# Designing a nanobody against a helical face of LexA

This site on LexA, the repressor of the bacterial SOS response, poses a problem of mixed chemistry. Exposed phenylalanines and small alanines lie beside charged side chains, so a binder has to cover a greasy surface while leaving the neighbouring polar groups with partners or access to water. The target comes from Pseudomonadota, and the binder is a nanobody.

Target sequence: MLRITTRQQEILEFIRNALENFGAPPTRAEIATAFGFASHNAAEEHLRALARKGLITLEPGSARGIRLVEQLGLPLIGSVADRQCRRR

Starting nanobody: QVQLVESGGGLVQAGASLRLSCAASGSISNYIILAMGWYRQAPGKQRELVAAIYTFDTNTNYADSVKGRFTISRDRAKNMVYLQMNSLKPEDTAVYYCNFKLFGAGGTQDSWGQGTQVTVSS

Computed backbone of the complex, before any changes:
Amino acid sequence: MLRITTRQQEILEFIRNALENFGAPPTRAEIATAFGFASHNAAEEHLRALARKGLITLEPGSARGIRLVEQLGLPLIGSVADRQCRRR
Amino acid sequence: QVQLVESGGGLVQAGASLRLSCAASGSISNYIILAMGWYRQAPGKQRELVAAIYTFDTNTNYADSVKGRFTISRDRAKNMVYLQMNSLKPEDTAVYYCNFKLFGAGGTQDSWGQGTQVTVSS
Repeated sequence: MLRITTRQQEILEFIRNALENFGAPPTRAEIATAFGFASHNAAEEHLRALARKGLITLEPGSARGIRLVEQLGLPLIGSVADRQCRRR
Repeated sequence: QVQLVESGGGLVQAGASLRLSCAASGSISNYIILAMGWYRQAPGKQRELVAAIYTFDTNTNYADSVKGRFTISRDRAKNMVYLQMNSLKPEDTAVYYCNFKLFGAGGTQDSWGQGTQVTVSS
């Protein structure tokens, strides 16, 4: 079972809200401003942590290259059943 | 467009308290508010940050000269920000400006109020 911290959930909701309302995800600078982070690097570390948990994907070299991983109405928390989705 | 209106300024004696309010109106629902803050500008000086609050964090940022005397707070439902100013000193005399940092379809922008005068006499 994958645990999401309160801060991680808030960042995911912010990304979702930006996508729904404006059709584009926020930049690291916008995340840092919204969450009071000291630097863009702090925002990036949070994004990398979310990506490692399979909750988002990050596109290299793109300021707005964040996509939410939401499929088939499943919860945000990834689970043990990953082996069933493996491709050969 | 977003319009900010400050209120609550005035003339007070040293040691007194004032509470500033800032109300947002207009197309505020077209934006996500990233941060809200208060700045001040005394005659002949540059505008300086007094206090800031971030939408998704309880941490605040205060100028050293106001720590322990001023408190920033917000009303999320009403899109309002407040500055409680206690133990006022003559050096707090300035025009106080409200600032919202907004995120919308065109990216991030700053919205500013027209300012409210605070004068502290000794």

Numbering runs sequentially along each chain and follows no antibody scheme. All structures and binding changes here are computed predictions, with nothing measured at the bench.

In the starting model, I32 and L34 of the nanobody's CDR1 loop lie against target F14. In CDR2, T55 and F56 form main-chain hydrogen bonds with target A34, while Y54 rests on target G36. CDR3 places F103 among target F14, A18, F22, P26 and E30, with T108 hydrogen bonding to that glutamate. Each mutant is compared with the parent sequence, meaning the best design at that point.

## 1. Y54->L + G104->Q

Y54->L in CDR2 together with G104->Q in CDR3 gives a predicted loss. In the parent, Y54 lies on target G36 and G104 grazes target F22. The mutant cannot be placed reliably on the target, so its contacts are unknown and neither replacement can be singled out.

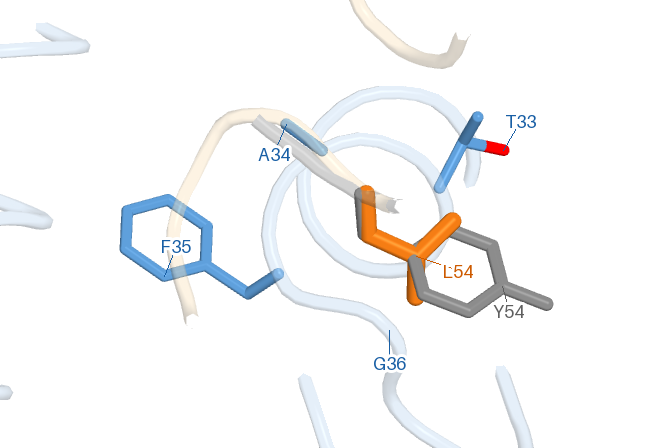
Y54->L overlaid on the parent's pose near target T33 to G36, with the old side chain gray, the new one orange and target residues blue. In every panel, a dashed line is a polar contact in that particular model; the description keeps to bonds found in a majority of the models.

## 2. M36->Q

M36->Q, at the end of CDR1, is predicted to be advantageous and enters the parent sequence. Neither methionine nor the more polar glutamine keeps a steady contact with LexA, so the contacts do not explain the gain.

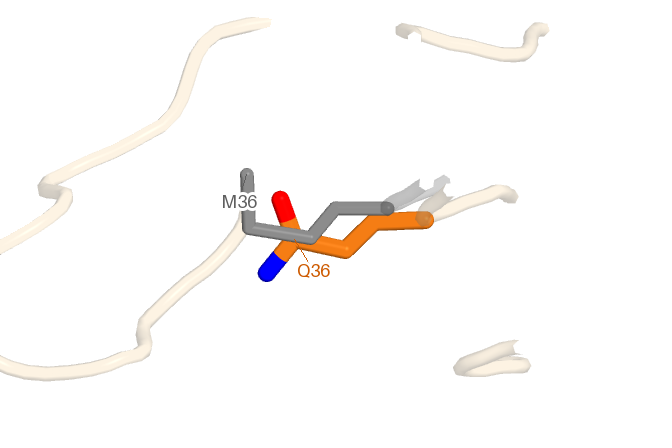
M36->Q, with no target residue near enough to be drawn.

## 3. G104->W

With G104->W in CDR3, the modelled interaction gets weaker. Despite its size, tryptophan only brushes target F22, as glycine does. Its neighbours change instead: binder A105 settles against target F22, and binder F103 loses target F14. The bulky residue may distort the loop without burying useful surface of its own.

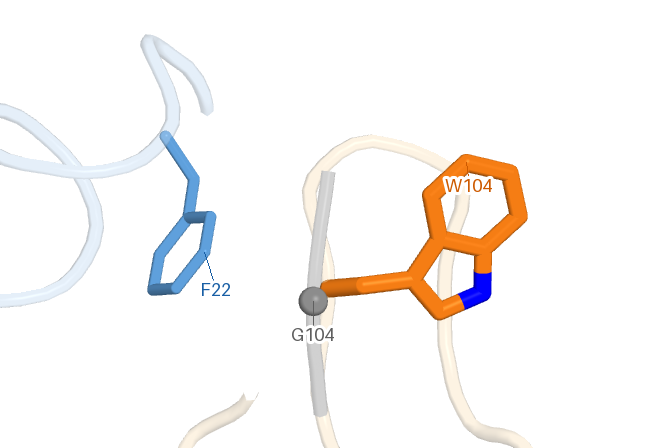
G104->W beside target F22.

## 4. Y54->T + F103->W

The pair Y54->T + F103->W is predicted to be severely damaging. It removes the ring that lies on target G36 and enlarges the one fitted among target F14, A18, F22, P26 and E30. No dependable binding arrangement emerges. Lost coverage in CDR2 and crowding in CDR3 are both plausible causes.

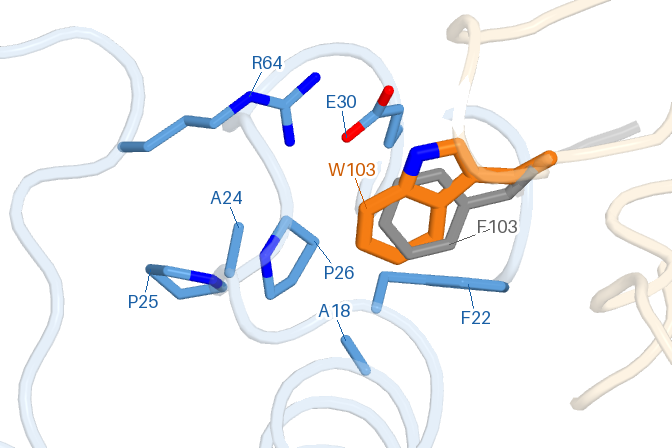
F103->W with nearby target residues including A18, F22, P26 and E30.

## 5. F103->L + A105->R

The CDR3 mutant F103->L + A105->R is predicted to bind more tightly, and both replacements are carried forward. Leucine keeps contact with target F14, F22 and E30 but gives up A18 and P26. Where alanine only skims target F22, arginine lies against it and hydrogen bonds to the backbone of target N21.

Arginine suits such a spot, with a hydrocarbon stem to cover a ring and a tip that donates hydrogen bonds. This mutant alone cannot divide the credit between the two replacements.

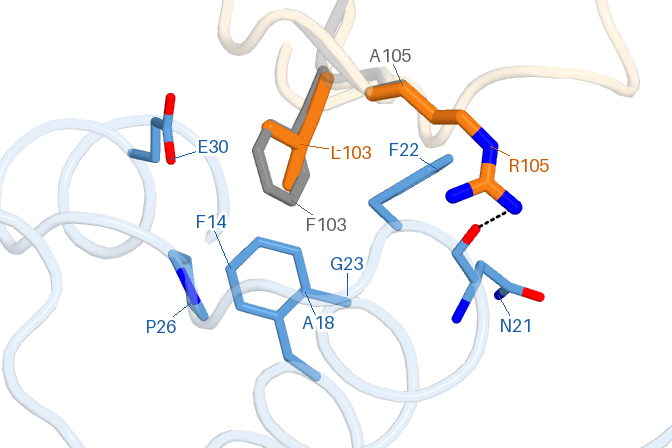
F103->L + A105->R among target residues including F14, N21, F22 and E30.

## 6. F56->L + G104->F

Combining F56->L in CDR2 with G104->F in CDR3 brings a large predicted loss. The parent's F56 sits against target F14, A34 and F35, whereas G104 hardly reaches target F22. The mutant's position is too uncertain to interpret. Losing an aromatic contact, losing glycine's flexibility, or both could be responsible.

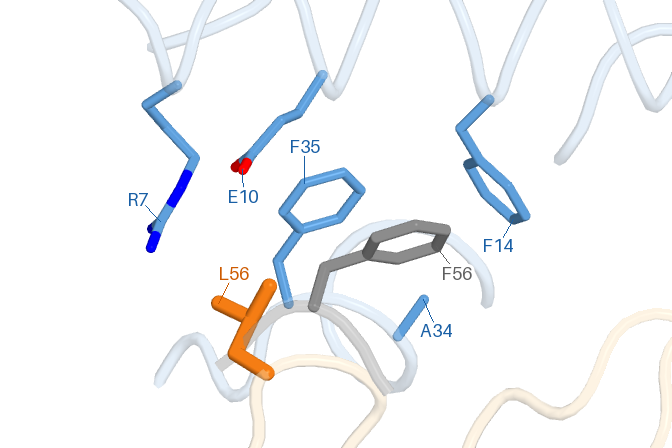
F56->L overlaid on the parent's pose, with target R7, E10, F14, A34 and F35.

## 7. F56->Q

F56->Q by itself makes the modelled interaction much weaker. The nanobody adopts a different pose, with glutamine against target F22 and without this position's former contacts to target F14, A34 and F35. A flexible, polar amide is probably a poor substitute for a ring in that hydrophobic patch, which suggests that F56 helps fix the binding orientation.

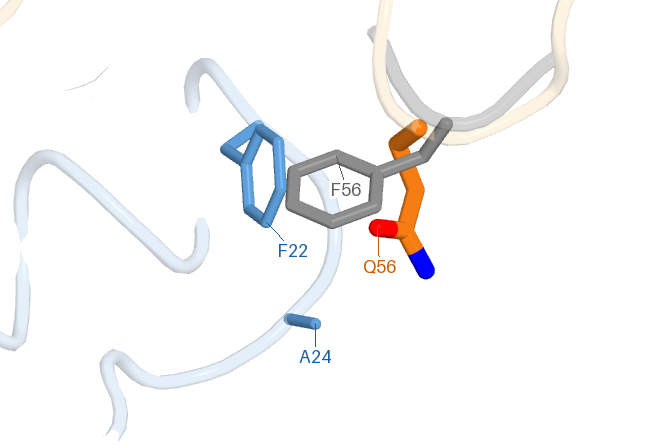
F56->Q near target F22 and A24, with the parent overlaid on the mutant's pose.

## 8. D57->W

D57->W in CDR2 is predicted to be highly damaging. In the current parent, aspartate forms a salt bridge with target R7. Tryptophan instead meets target A18 and F22 in an altered pose. Removing the charge pair and adding a large hydrophobic surface may each favor that rearrangement.

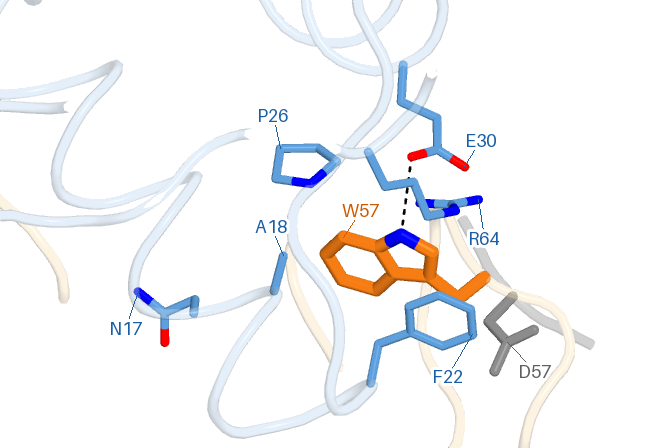
D57->W near target N17, A18, F22 and P26, with the parent overlaid on the mutant's pose.

## 9. G104->M

The G104->M mutant is predicted to bind more weakly. Methionine makes only the same glancing contact with target F22, while further along CDR3, T108 loses both its backbone hydrogen bond to target E30 and its packing there. As with tryptophan, the disturbance appears elsewhere in the loop, suggesting that glycine permits a shape that larger residues upset.

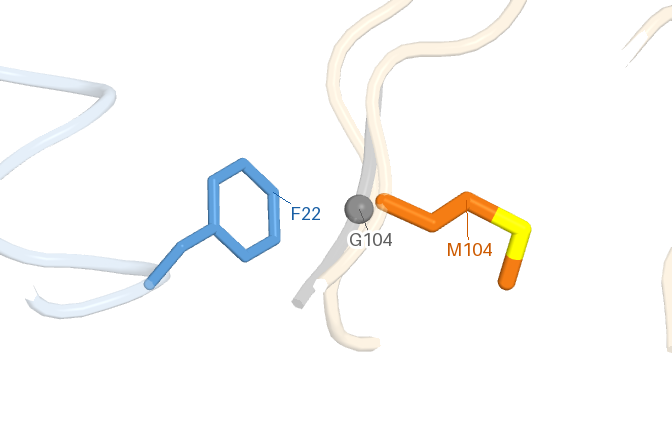
G104->M beside target F22.

## 10. L34->T

L34->T in CDR1 produces a predicted loss. Leucine spans target F14, E30, T33 and A34, while threonine reaches only F14 and A34. The shorter, more polar side chain seems unable to cover this stretch of helix as fully.

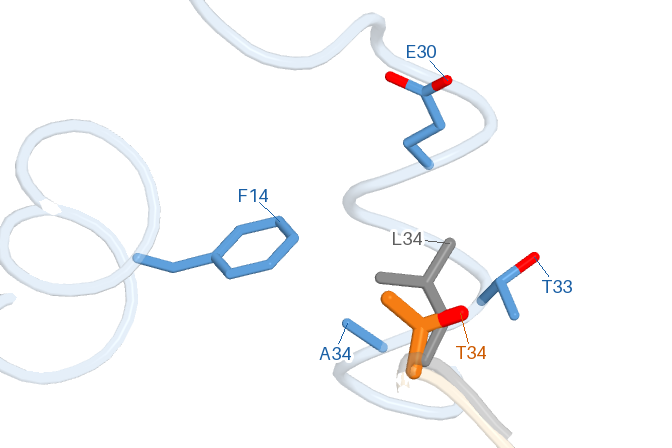
L34->T with target F14, E30, T33 and A34.

## 11. Y54->L + K101->N

With Y54->L in CDR2 and K101->N in CDR3, predicted binding is far weaker. Leucine merely skirts target T33 to G36, where tyrosine rests on G36. Asparagine, like lysine, is only marginally in contact with target T33.

Elsewhere, binder F56 loses its packing and main-chain hydrogen bond with target A34, and binder L34 loses target E30. New contacts from binder I32, T55 and F56 apparently fail to compensate. Either replacement could contribute to the shift.

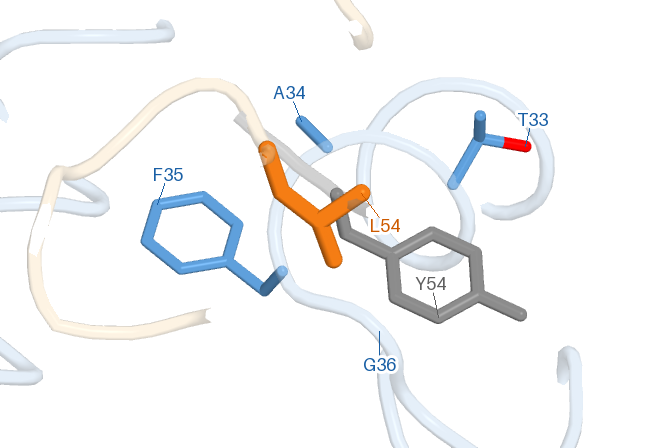
Y54->L alongside target T33, A34, F35 and G36.

## 12. T108->S

T108->S in CDR3 makes the modelled interaction stronger and joins the parent sequence. Serine retains threonine's hydroxyl, along with its packing and its side-chain and backbone hydrogen bonds to target E30. The unchanged contacts do not account for the gain, although dropping the methyl group might ease the fit around the carboxylate.

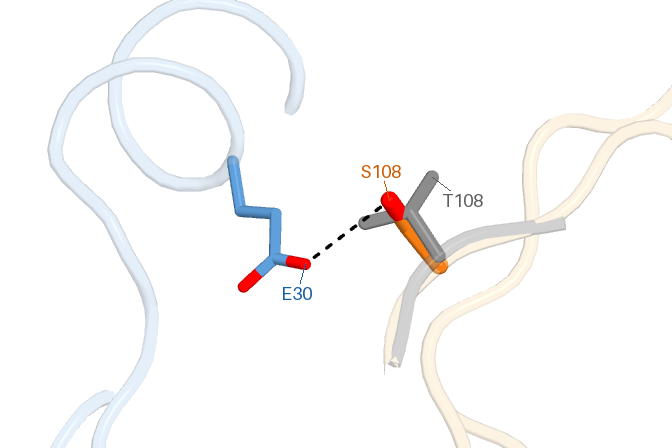
T108->S next to target E30.

## 13. Y54->T

On its own, Y54->T causes a large predicted loss. Tyrosine covers target G36 in the parent, but the threonine mutant finds no reliable placement. Because glycine has no side chain, it exposes backbone on which a flat ring can lie, and a short, branched residue probably cannot reproduce that fit.

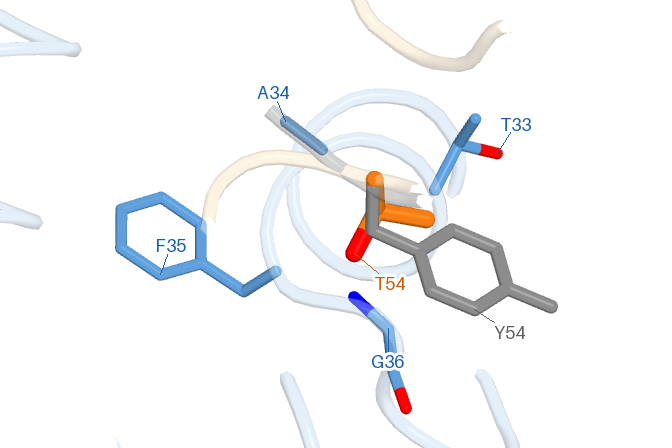
Y54->T overlaid on the parent's pose beside target T33 to G36.

## 14. R105->L

R105->L in CDR3 is predicted to be very damaging. Leucine's side chain cannot donate arginine's hydrogen bond to the backbone of target N21, and it ends up against target F14, F22 and E30 in a different pose. Hydrophobic contact alone appears insufficient here, perhaps because the polar tip helps hold the loop in register.

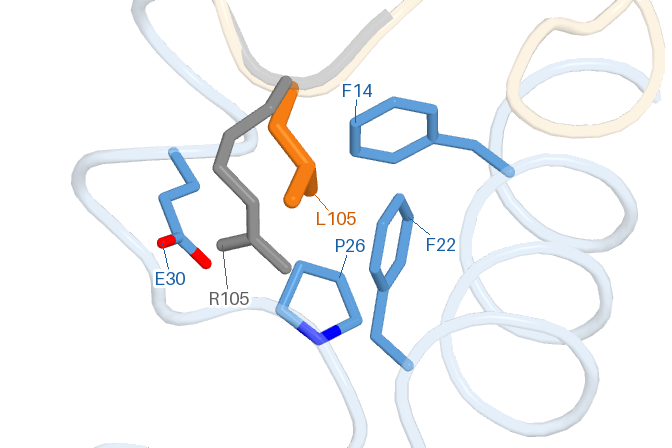
R105->L near target F14, F22, P26 and E30, with the parent overlaid on the mutant's pose.

## 15. I32->P

After I32->P in CDR1, the nanobody is predicted to bind far more weakly. Isoleucine lies across target F14, N17 and F22, while the proline mutant has no trustworthy pose. Proline both reduces the side chain's reach and restricts the backbone, so the cause could be packing, loop shape or both.

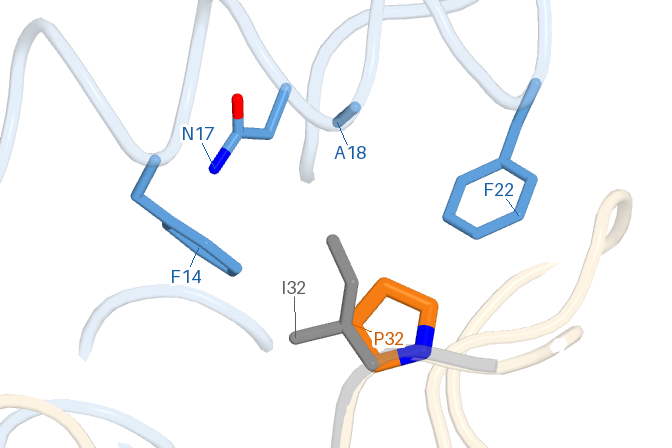
I32->P overlaid on the parent's pose, with target F14, N17, A18 and F22.

## 16. Y54->V + S108->N

Y54->V + S108->N weakens the modelled interaction sharply. Valine contacts target A34 and F35 as well as G36, so touching more residues is no guarantee of a gain. Asparagine still hydrogen bonds to target E30, but the bond from serine's backbone is gone, and binder K101 no longer rests on target T33. The effects of the CDR2 and CDR3 replacements cannot be separated.

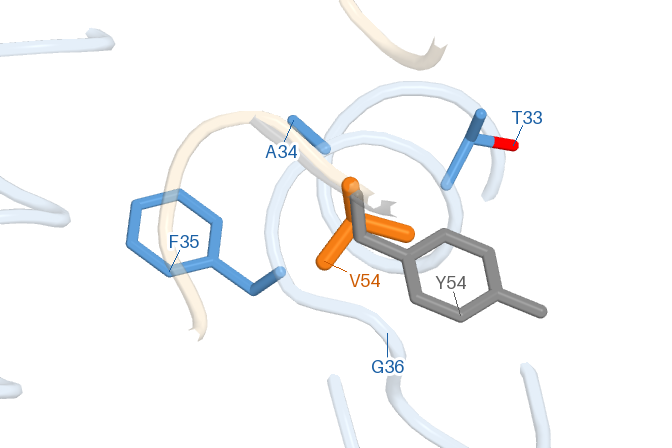
Y54->V with target T33, A34, F35 and G36.

## 17. F56->I + S108->H

F56->I + S108->H results in a steep predicted loss. Isoleucine keeps target A34 and F35 but exchanges F14 for E10. Histidine keeps the backbone hydrogen bond to target E30 and loses the side-chain one.

Binder I32 and L103 also leave target F14, and binder T55 loses its main-chain bond to target A34. Reduced coverage of F14 is a likely contributor, though it cannot be assigned to one replacement.

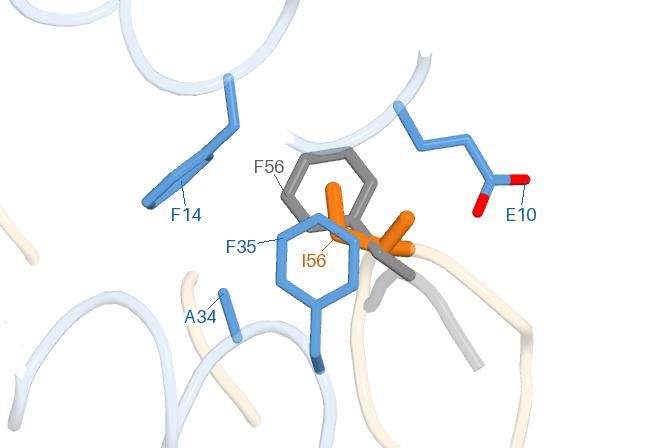
F56->I among target E10, F14, A34 and F35.

## 18. L103->F

L103->F, which restores the starting CDR3 residue, is predicted to be tolerated with about no change, and the parent keeps leucine. Leucine here contacts target F14 and F22, while phenylalanine contacts target A18, F22, P26 and E30. The backbone of binder F56 also gains a hydrogen bond to target R7. The near tie suggests that A105->R supplies most of the gain in mutant 5, although position 108 differs between the two comparisons.

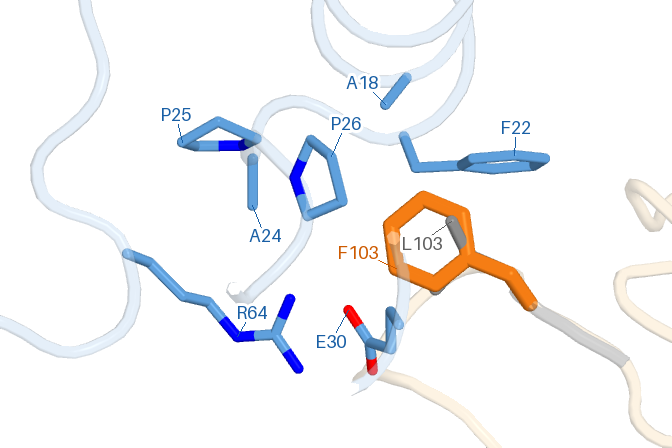
L103->F with target residues including A18, F22, P26 and E30.

## The final design

The best design is mutant 12, carrying M36->Q + F103->L + A105->R + T108->S. It is predicted to bind much more tightly than the starting nanobody, and its interface is modelled with confidence.

Final sequence: QVQLVESGGGLVQAGASLRLSCAASGSISNYIILAQGWYRQAPGKQRELVAAIYTFDTNTNYADSVKGRFTISRDRAKNMVYLQMNSLKPEDTAVYYCNFKLLGRGGSQDSWGQGTQVTVSS

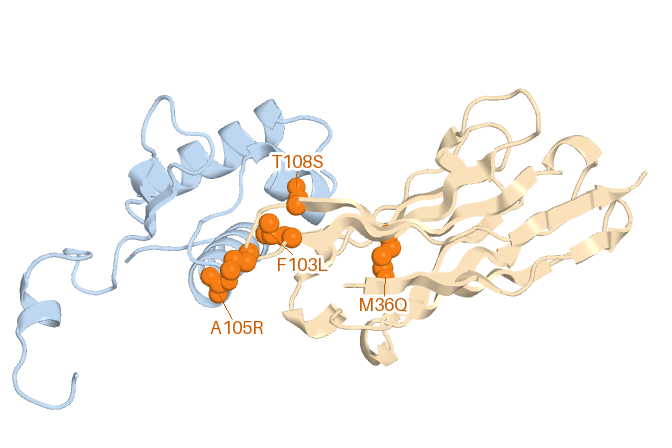
The final complex, with LexA pale blue, the nanobody pale orange and the side chains that differ from the start shown as orange spheres.

## What this target wants from a binder

The predictions favor hydrophobic coverage of target F14 and F22, shared among all three loops. That means sizeable aliphatic side chains at binder positions 32 and 34, phenylalanine at 56, and either leucine or phenylalanine at 103. They also favor tyrosine at binder position 54 over target G36, with the backbones of binder T55 and F56 bonded to target A34.

Around this core, the preferred design gives polar groups specific partners. Binder D57 pairs with target R7, binder R105 reaches the backbone of target N21, and a small hydroxyl residue at binder position 108, preferably serine, engages target E30. Glutamine is favored at binder position 36 for reasons the contacts leave open.

In the binder, the predictions argue against bulky replacements for G104, proline at 32, threonine at 34 or 54, glutamine at 56, and hydrophobic substitutes for D57 or R105. Aliphatic residues at 54 or 56, asparagine at 101, tryptophan at 103, and asparagine or histidine at 108 appear only in double mutants with predicted losses, so the case against each is less certain.